Biochemist: The target is the TfoX N-terminal domain-containing protein from Pseudomonadota: MPRRNEFLALVLDLMAALGVISSRAMFGGHGLYCNGLFIAIVTGDKLYFKADAQSQPRFESAGLQRFQYTARGKPVQLMYYAAPAEVYESPQAMAEWGQLALAAAVRARRPARKKLN

The starting minibinder is: QPLYSQKDLDKVLERLKGMKQFFFSPSQMLRIAKRLLQDPEFQKKKDSLSPSEFGDYVMDFYFLE

Predicted complex (target, then binder):
């Protein structure tokens, strides 16, 4: 059997210092969670971190690409950014950049979000 | 009293079908659409959301498990 997701295994190993990490297979790749919060996408041997208006300038000033997909022939961008290459070289770098994604996920939580039955 | 109409549900489902790269199953699409339509903030904005804003809502609500 050919090995799959060696990249995913590397990312999960490097992210361990950030928190409790889990993954779910999804839509042509994987979604990554830290402490139960969705923080990143892995697709095509690329890692994209969740971002928001507060963290976006840090990703932009590093020249990192926004995640983009095509809908009805047009590009659509999401607030997720490619990880810089340094995250793959040390768990410390992975945790530092991953903290930006985790903070964005925490800020996105809604305190009044109650389920309707 | 229902929180949303069938017309609202159909509109959201059509937008989700346009996100083909995500390969949502029919049951996933229905679950996402129902979660979105139960959110008051989404309800206020749904007719004015750009494709990017809609996509970010989908990401936020799909993965709340």
């Amino acid at each position: 059997m050919p090995r799959r997701n060696e990249f995913l295994a590397l990312v999960l190993d490097l992210m361990a210092a950030l928190g409790v990490i889990s993954s779910r297979a999804m839509f042509g790749g994987h979604g990554l969670y830290c402490n139960g919060l969705f923080i990143a996408i892995v697709t095509g041997d690329k890692l994209y971190f969740k971002a928001d208006a507060q963290s976006q300038p840090r990703f932009e000033s590093a020249g990192l690409q926004r995640f983009q997909y095509t809908a009805r022939g047009k590009p659509v961008q999401l607030m997720y950014y490619a990880a810089p290459a340094e995250v793959y070289e040390s768990p410390q770098a992975m945790a530092e950049w991953g903290q930006l994604a985790l903070a964005a996920a925490v800020r996105a939580r809604r305190p009044a979000r109650k389920k309707l039955n | 009293q229902p929180l949303y109409s069938q017309k609202d549900l159909d509109k959201v489902l059509e937008r989700l079908k346009g996100m083909k790269q995500f390969f949502f199953s029919p049951s996933q699409m229905l679950r996402i659409a129902k979660r979105l339509l139960q959110d008051p903030e989404f309800q206020k904005k749904k007719d004015s959301l750009s494709p990017s804003e809609f996509g970010d809502y989908v990401m936020d609500f799909y993965f709340l498990e």

Structural biologist: All structures and binding effects here are computed rather than measured.

Biochemist: Would the Y57F/M59F/F63N variant hurt the binder's grip on the target?

Structural biologist: Yes, predicted binding weakens. In the starting binder's helix 4, Met59 rests on the target's Phe38, Ile41, Leu78 and Tyr80, Phe63 on its Met26, Phe27, Tyr33 and Phe38, and Tyr57 grazes its Arg110. Polar asparagine may suit that greasy patch poorly, but the variant cannot be placed reliably, and no mutation is isolated.

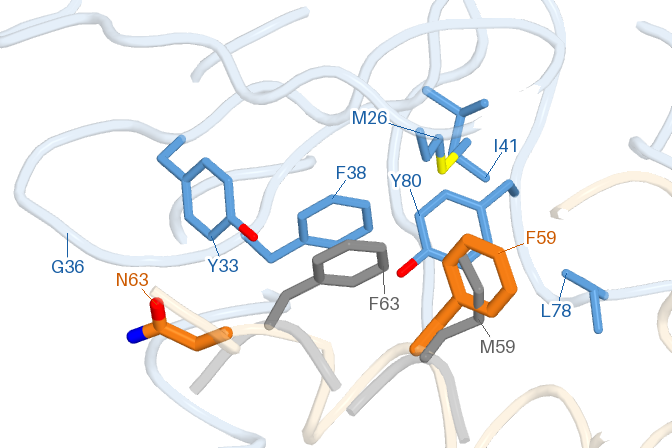
M59F/F63N near target Met26, Tyr33, Phe38 and Ile41, with old side chains gray, new ones orange and target residues blue. These views use one predicted model apiece and draw its polar contacts as dashes; the description keeps to bonds found in a majority of the models.

Biochemist: Is L64N affinity-enhancing, affinity-reducing or affinity-neutral?

Structural biologist: Strongly affinity-enhancing in the prediction, so it becomes the running best. Leu64 in helix 4 has no stable contact, and Asn64 only brushes target Phe38, so the benefit seems indirect. Binder Phe24 gains packing against target Met26 and Phe27, and binder Tyr62 against target Arg24, while binder Met59 leaves target Phe38, Leu78 and Tyr80.

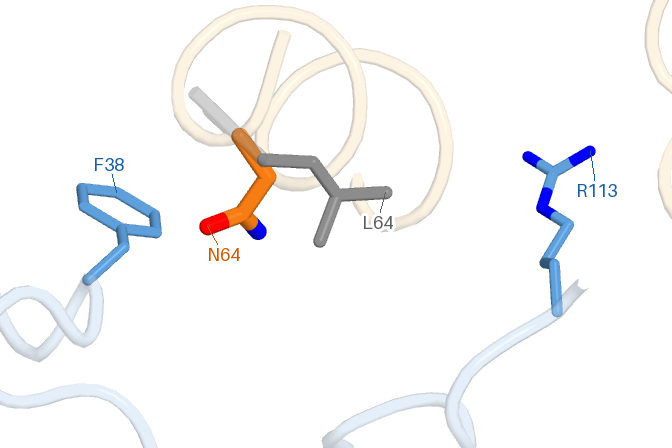
L64N with target Phe38 and Arg113.

Biochemist: Imagine a binder differing from the running best only by S52Y. How would its affinity compare?

Structural biologist: It is predicted to be much lower. Ser52 in helix 4 hydrogen-bonds to the backbone of target Gln77. Tyrosine instead lies against target Gln77 and Leu78, the binder shifts, and its Glu14 loses a hydrogen bond and salt bridge to target Arg72. The ring is probably too bulky for this close approach.

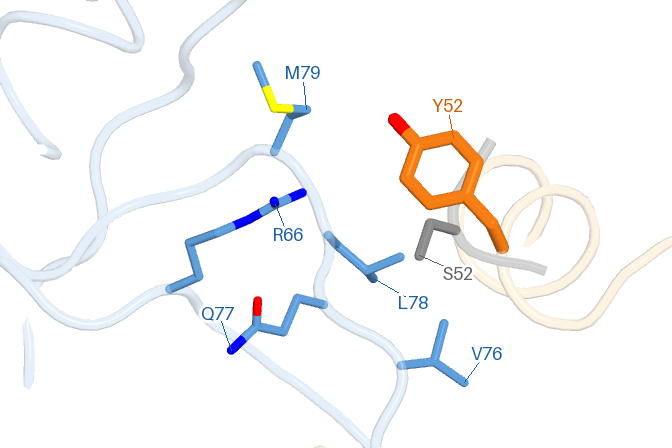
S52Y with target Val76, Gln77 and Leu78.

Biochemist: Which binds more tightly, F24Y/P40E/E65Q or the running best?

Structural biologist: The variant is predicted to, and all three mutations are carried forward. In a binder loop, Tyr24 keeps the packing on target Met26 and Phe27 and adds a hydrogen bond to that methionine's backbone. Position 40 in helix 3 has no lasting contact either way, and the binder's terminal Gln65 gives up glutamate's salt bridge to target Arg24. The new hydrogen bond plausibly helps, though the credit cannot be divided.

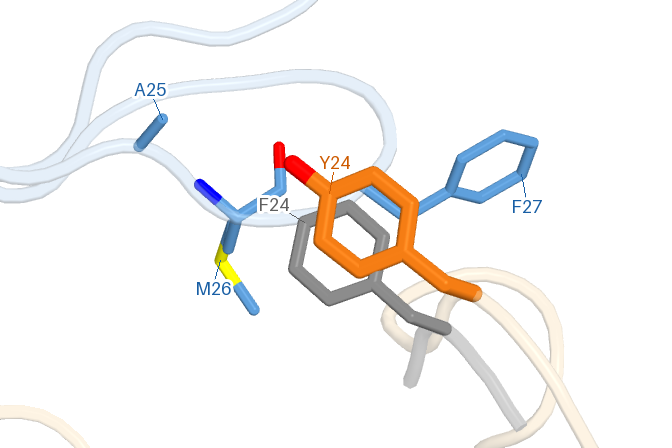
F24Y with target Ala25, Met26 and Phe27.

Biochemist: Is R15V/Y62F/F63W expected to keep, gain or lose binding?

Structural biologist: It is expected to lose a great deal. In helix 4, Phe62 lacks tyrosine's packing and backbone hydrogen bond with target Arg24, lying on target Met26 and Phe27. Binder Trp63 keeps much of phenylalanine's site but stops packing against target Arg24 and Tyr33. In helix 1, Val15 meets target Tyr69, where arginine had no regular partner. The binder shifts, perhaps to accommodate tryptophan, though any of the three could contribute.

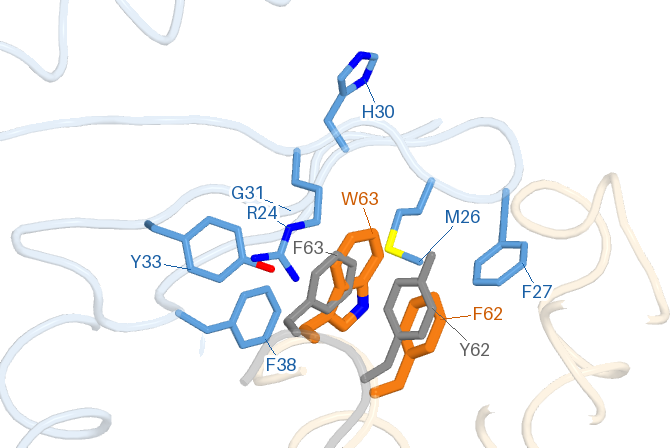
Y62F/F63W with target Arg24, Met26, Tyr33 and Phe38.

Biochemist: Does Y24W improve binding, or is it a liability?

Structural biologist: It is a large predicted liability. Tryptophan only skims target Phe27, losing tyrosine's packing and its hydrogen bond to target Met26. Binder Glu14 also loses its hydrogen bond to target Arg72. Being aromatic is apparently insufficient in this loop, where tyrosine's shape and hydroxyl seem to matter.

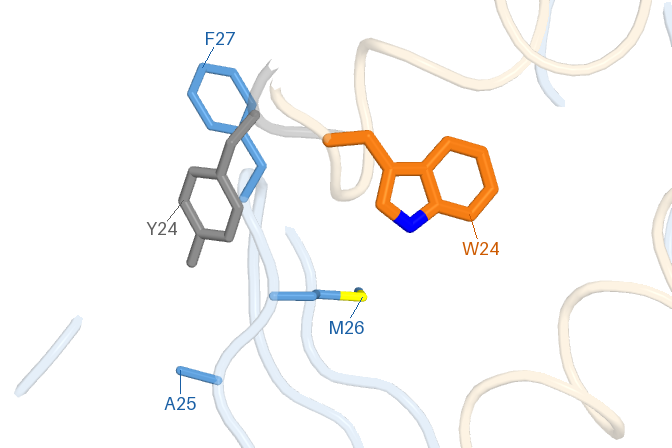
Y24W with target Ala25, Met26 and Phe27.

Biochemist: Would K17F hurt the binder's grip?

Structural biologist: No, predicted binding holds about steady, and the running best stays. Lys17 in helix 1 only grazes target Arg72, and phenylalanine finds no stable partner, so little seems to be at stake.

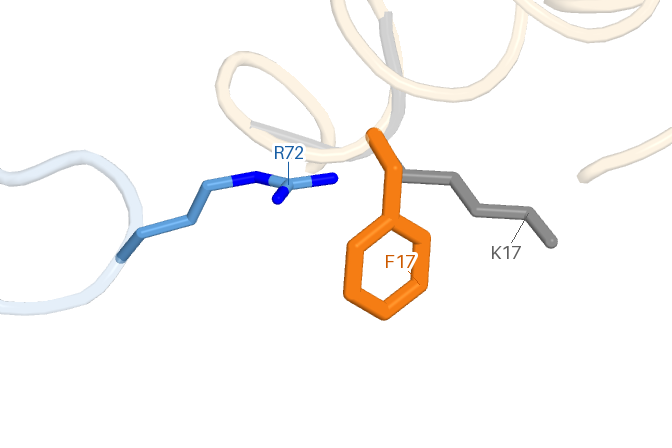
K17F with target Arg72.

Biochemist: How would you categorise the effect of Y24R/E41D/D60E on affinity?

Structural biologist: Strongly affinity-reducing, as modelled. Arginine at binder position 24 loses tyrosine's hold on target Met26 and Phe27. In helix 3, Glu41 packs against target Arg110 and forms a salt bridge with it, whereas Asp41 does neither, perhaps for lack of reach. Glu60 in helix 4 preserves aspartate's salt bridge to target Lys50, making the other two mutations likelier causes.

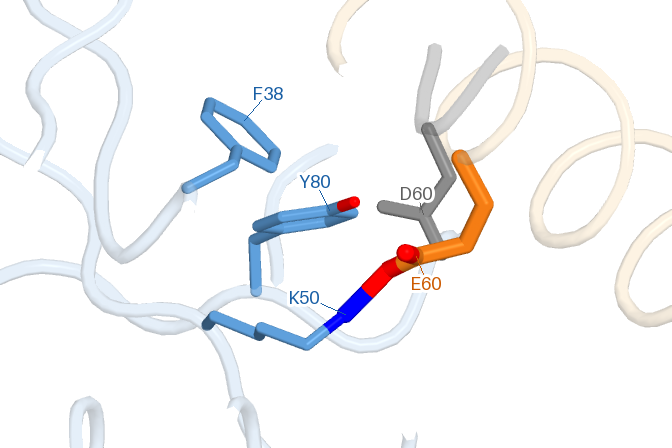
D60E with target Phe38, Lys50 and Tyr80.

Biochemist: Suppose the running best carries G18A/Q21E/N64K. How would affinity compare?

Structural biologist: Computed affinity is far lower. Gln21 in helix 1 lies against target Tyr69 and hydrogen-bonds to the backbone of target Thr70. Glutamate makes only glancing contacts, possibly because it lacks the amide's hydrogen-bond donor. Binder positions 18 and 64 touch the target lightly before and after, though they may share the blame. Binder Met59 and Tyr62 also come off target Met26.

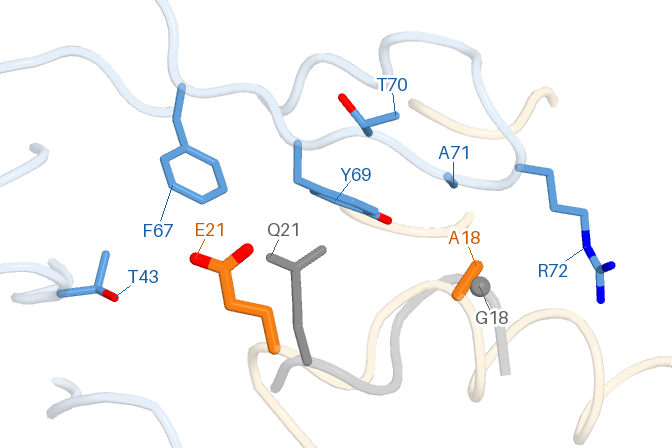
G18A/Q21E with target Tyr69, Thr70, Ala71 and Arg72.

Biochemist: Compare R35K with the running best: which binds more tightly?

Structural biologist: Neither; the predictions look equivalent, so the binder keeps Arg35. This helix 2 position stays positively charged and makes no persistent target contact with either side chain.

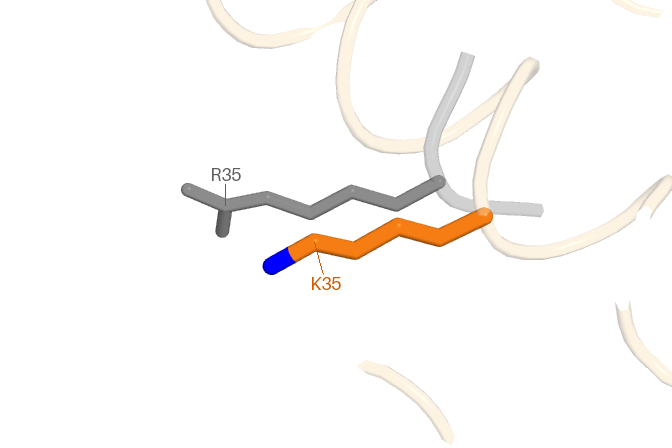
R35K, with no target residue close enough to be drawn.

Biochemist: Should E14D/G18R/D56A keep, gain or lose binding?

Structural biologist: It is predicted to lose heavily. In the running best, helix 1 holds target Arg72 through Glu14, with Gly18 skimming the same stretch. Asp56 in helix 4 rests on target Leu78 and Met79 and hydrogen-bonds to the latter's backbone. Shortening one acid, removing another and replacing glycine with bulky arginine could disturb both sites, but there is no dependable model of this complex to show it.

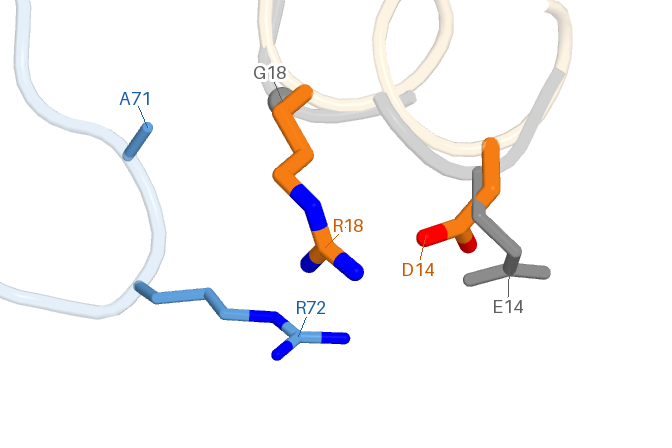
E14D/G18R with target Ala71 and Arg72.

Biochemist: Is G18Q/E41D/D56M an improvement or a liability?

Structural biologist: A major liability for predicted binding. Binder Met56 lies on target Leu78, Met79 and Tyr80 but lacks aspartate's hydrogen bond, and binder Asp41 loses the salt bridge to target Arg110. Binder Gln18 packs against target Arg72, while binder Glu14 loses its hydrogen bond there. Binder Phe22 and Met59 also leave target Met26. The added packing apparently cannot repay these combined losses.

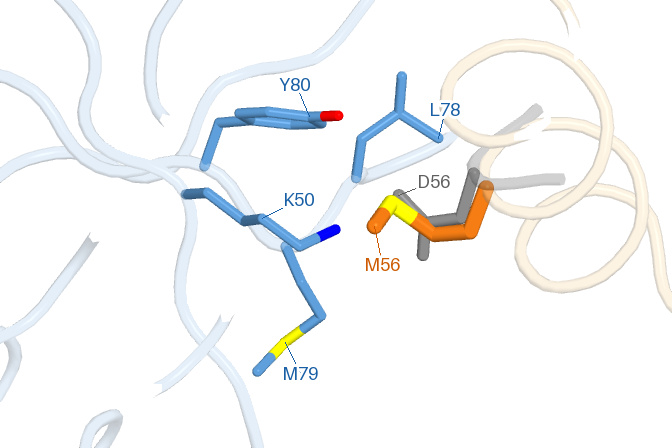
D56M with target Lys50, Leu78, Met79 and Tyr80.

Biochemist: Would Y24P/E53Q/Q65E loosen the binder's grip?

Structural biologist: Yes, modelled binding weakens. Binder Pro24 keeps contact with target Phe27 but loses tyrosine's packing and hydrogen bond at target Met26, which binder Tyr62 also leaves. Position 53 in helix 4 remains unengaged, and binder position 65 still only brushes target Arg24. Proline is the likeliest cause, though it is not tested alone.

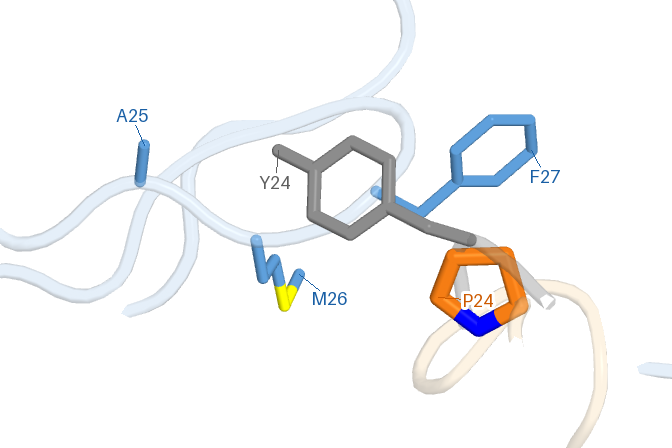
Y24P with target Ala25, Met26 and Phe27.

Biochemist: Does Q65D count as affinity-enhancing, affinity-reducing or neutral?

Structural biologist: Affinity-reducing, by prediction. Both side chains at the binder's end scarcely reach target Arg24, so their own contacts don't explain it. Binder Arg31 now sits near that arginine, however, and the positive charges may repel.

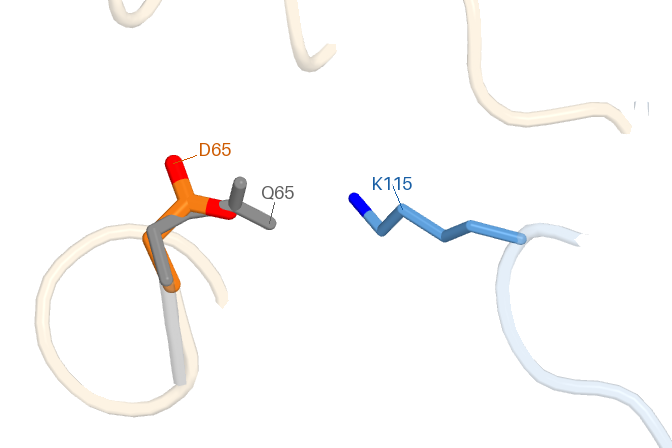
Q65D with target Lys115.

Biochemist: Imagine changing the running best only by S52H. What happens to affinity?

Structural biologist: It is expected to be lower. Histidine keeps serine's hydrogen bond to the backbone of target Gln77, so the contacts offer no clear reason. Together with the tyrosine result, it suggests that this helix 4 position prefers a small residue.

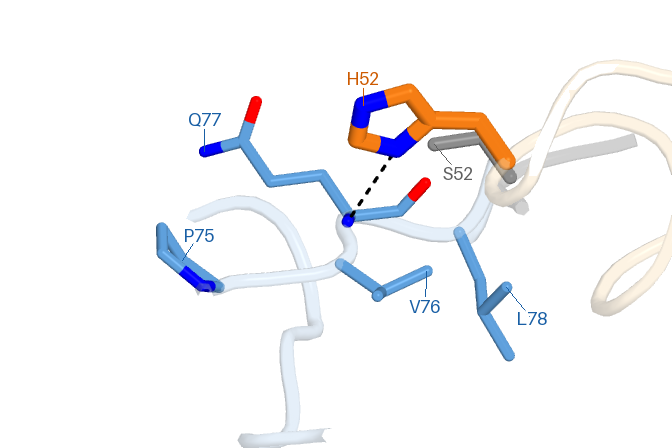
S52H with target Val76, Gln77 and Leu78.

Biochemist: Which holds the target more tightly, D60L or the running best?

Structural biologist: The running best, by a wide predicted margin. Asp60 in helix 4 forms a salt bridge with target Lys50, whereas uncharged leucine merely grazes target Ala108. Binder Met59 also loses target Met26. As a single mutation, this is good evidence that the charge pair matters.

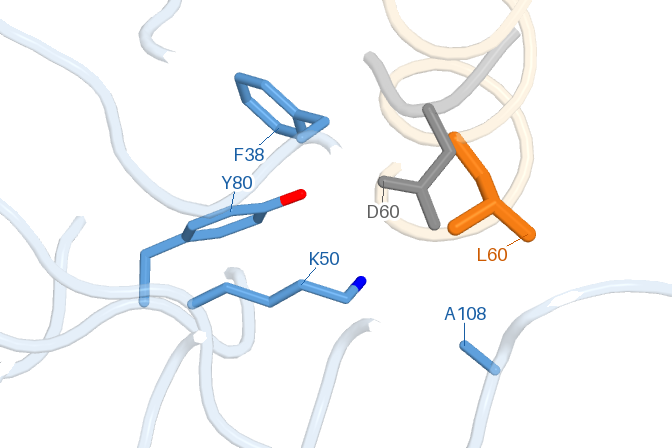
D60L with target Phe38, Lys50, Tyr80 and Ala108.

Biochemist: Is Y24K likely to keep, gain or lose binding?

Structural biologist: It is predicted to lose binding. Lysine only brushes target Ala25 and Phe27, without tyrosine's packing or hydrogen bond to target Met26. Binder Met59 and Tyr62 also leave that methionine, and binder Gln21 stops packing against target Tyr69. A flexible, charged chain seems a poor substitute for the ring.

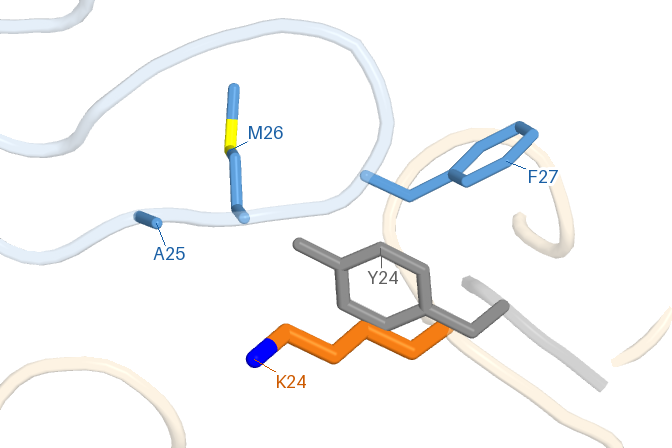
Y24K with target Ala25, Met26 and Phe27.

Biochemist: Which design is best overall?

Structural biologist: The one carrying F24Y/P40E/L64N/E65Q, which has a confidently modelled interface and far better predicted binding than the start: QPLYSQKDLDKVLERLKGMKQFFYSPSQMLRIAKRLLQDEEFQKKKDSLSPSEFGDYVMDFYFNQ

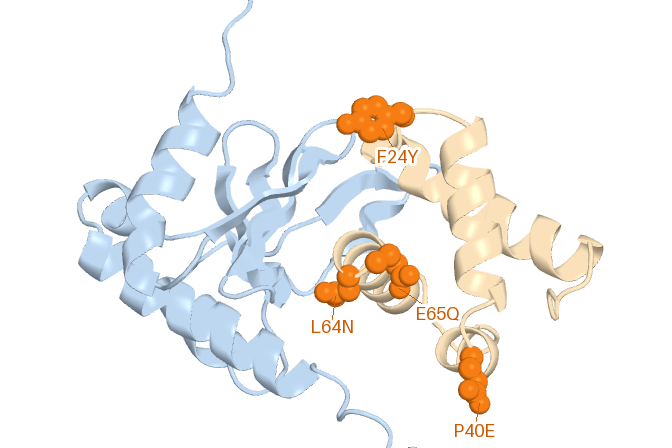
The final complex, with the target pale blue, the binder pale orange and the side chains that differ from the start as orange spheres.

Biochemist: What does this target want from a binder?

Structural biologist: The predictions favor aromatic and hydrophobic packing around target Met26, supplied by binder Phe22, Tyr24, Met59, Tyr62 and Phe63. Tyrosine suits position 24 because it both packs and hydrogen-bonds; tryptophan and lysine each fare worse. Binder Tyr62 and Phe63 also engage target Arg24, with the phenylalanine extending to target Tyr33 and Phe38. Next door, at binder position 64, asparagine is much preferred to leucine, apparently indirectly.

Around that core, they favor acids facing positive charges: binder Asp60 with target Lys50, binder Glu41 with target Arg110, and binder Glu14 with target Arg72. They also favor polar binder residues, Gln21, a small Ser52 and Asp56, that hydrogen-bond to the target backbone at Thr70, Gln77 and Met79 respectively. Of these acids and polar residues, only Asp60 and Ser52 are supported by single mutations. Binder Met19 and Pro51 add packing on target Tyr69 and Val76 but are untested.

The predictions argue against bulk at binder position 52, aspartate at 65, and trading a salt bridge or hydrogen bond for a greasier side chain. Binder positions 17 and 35 tolerate the mutations tried but gain nothing from them.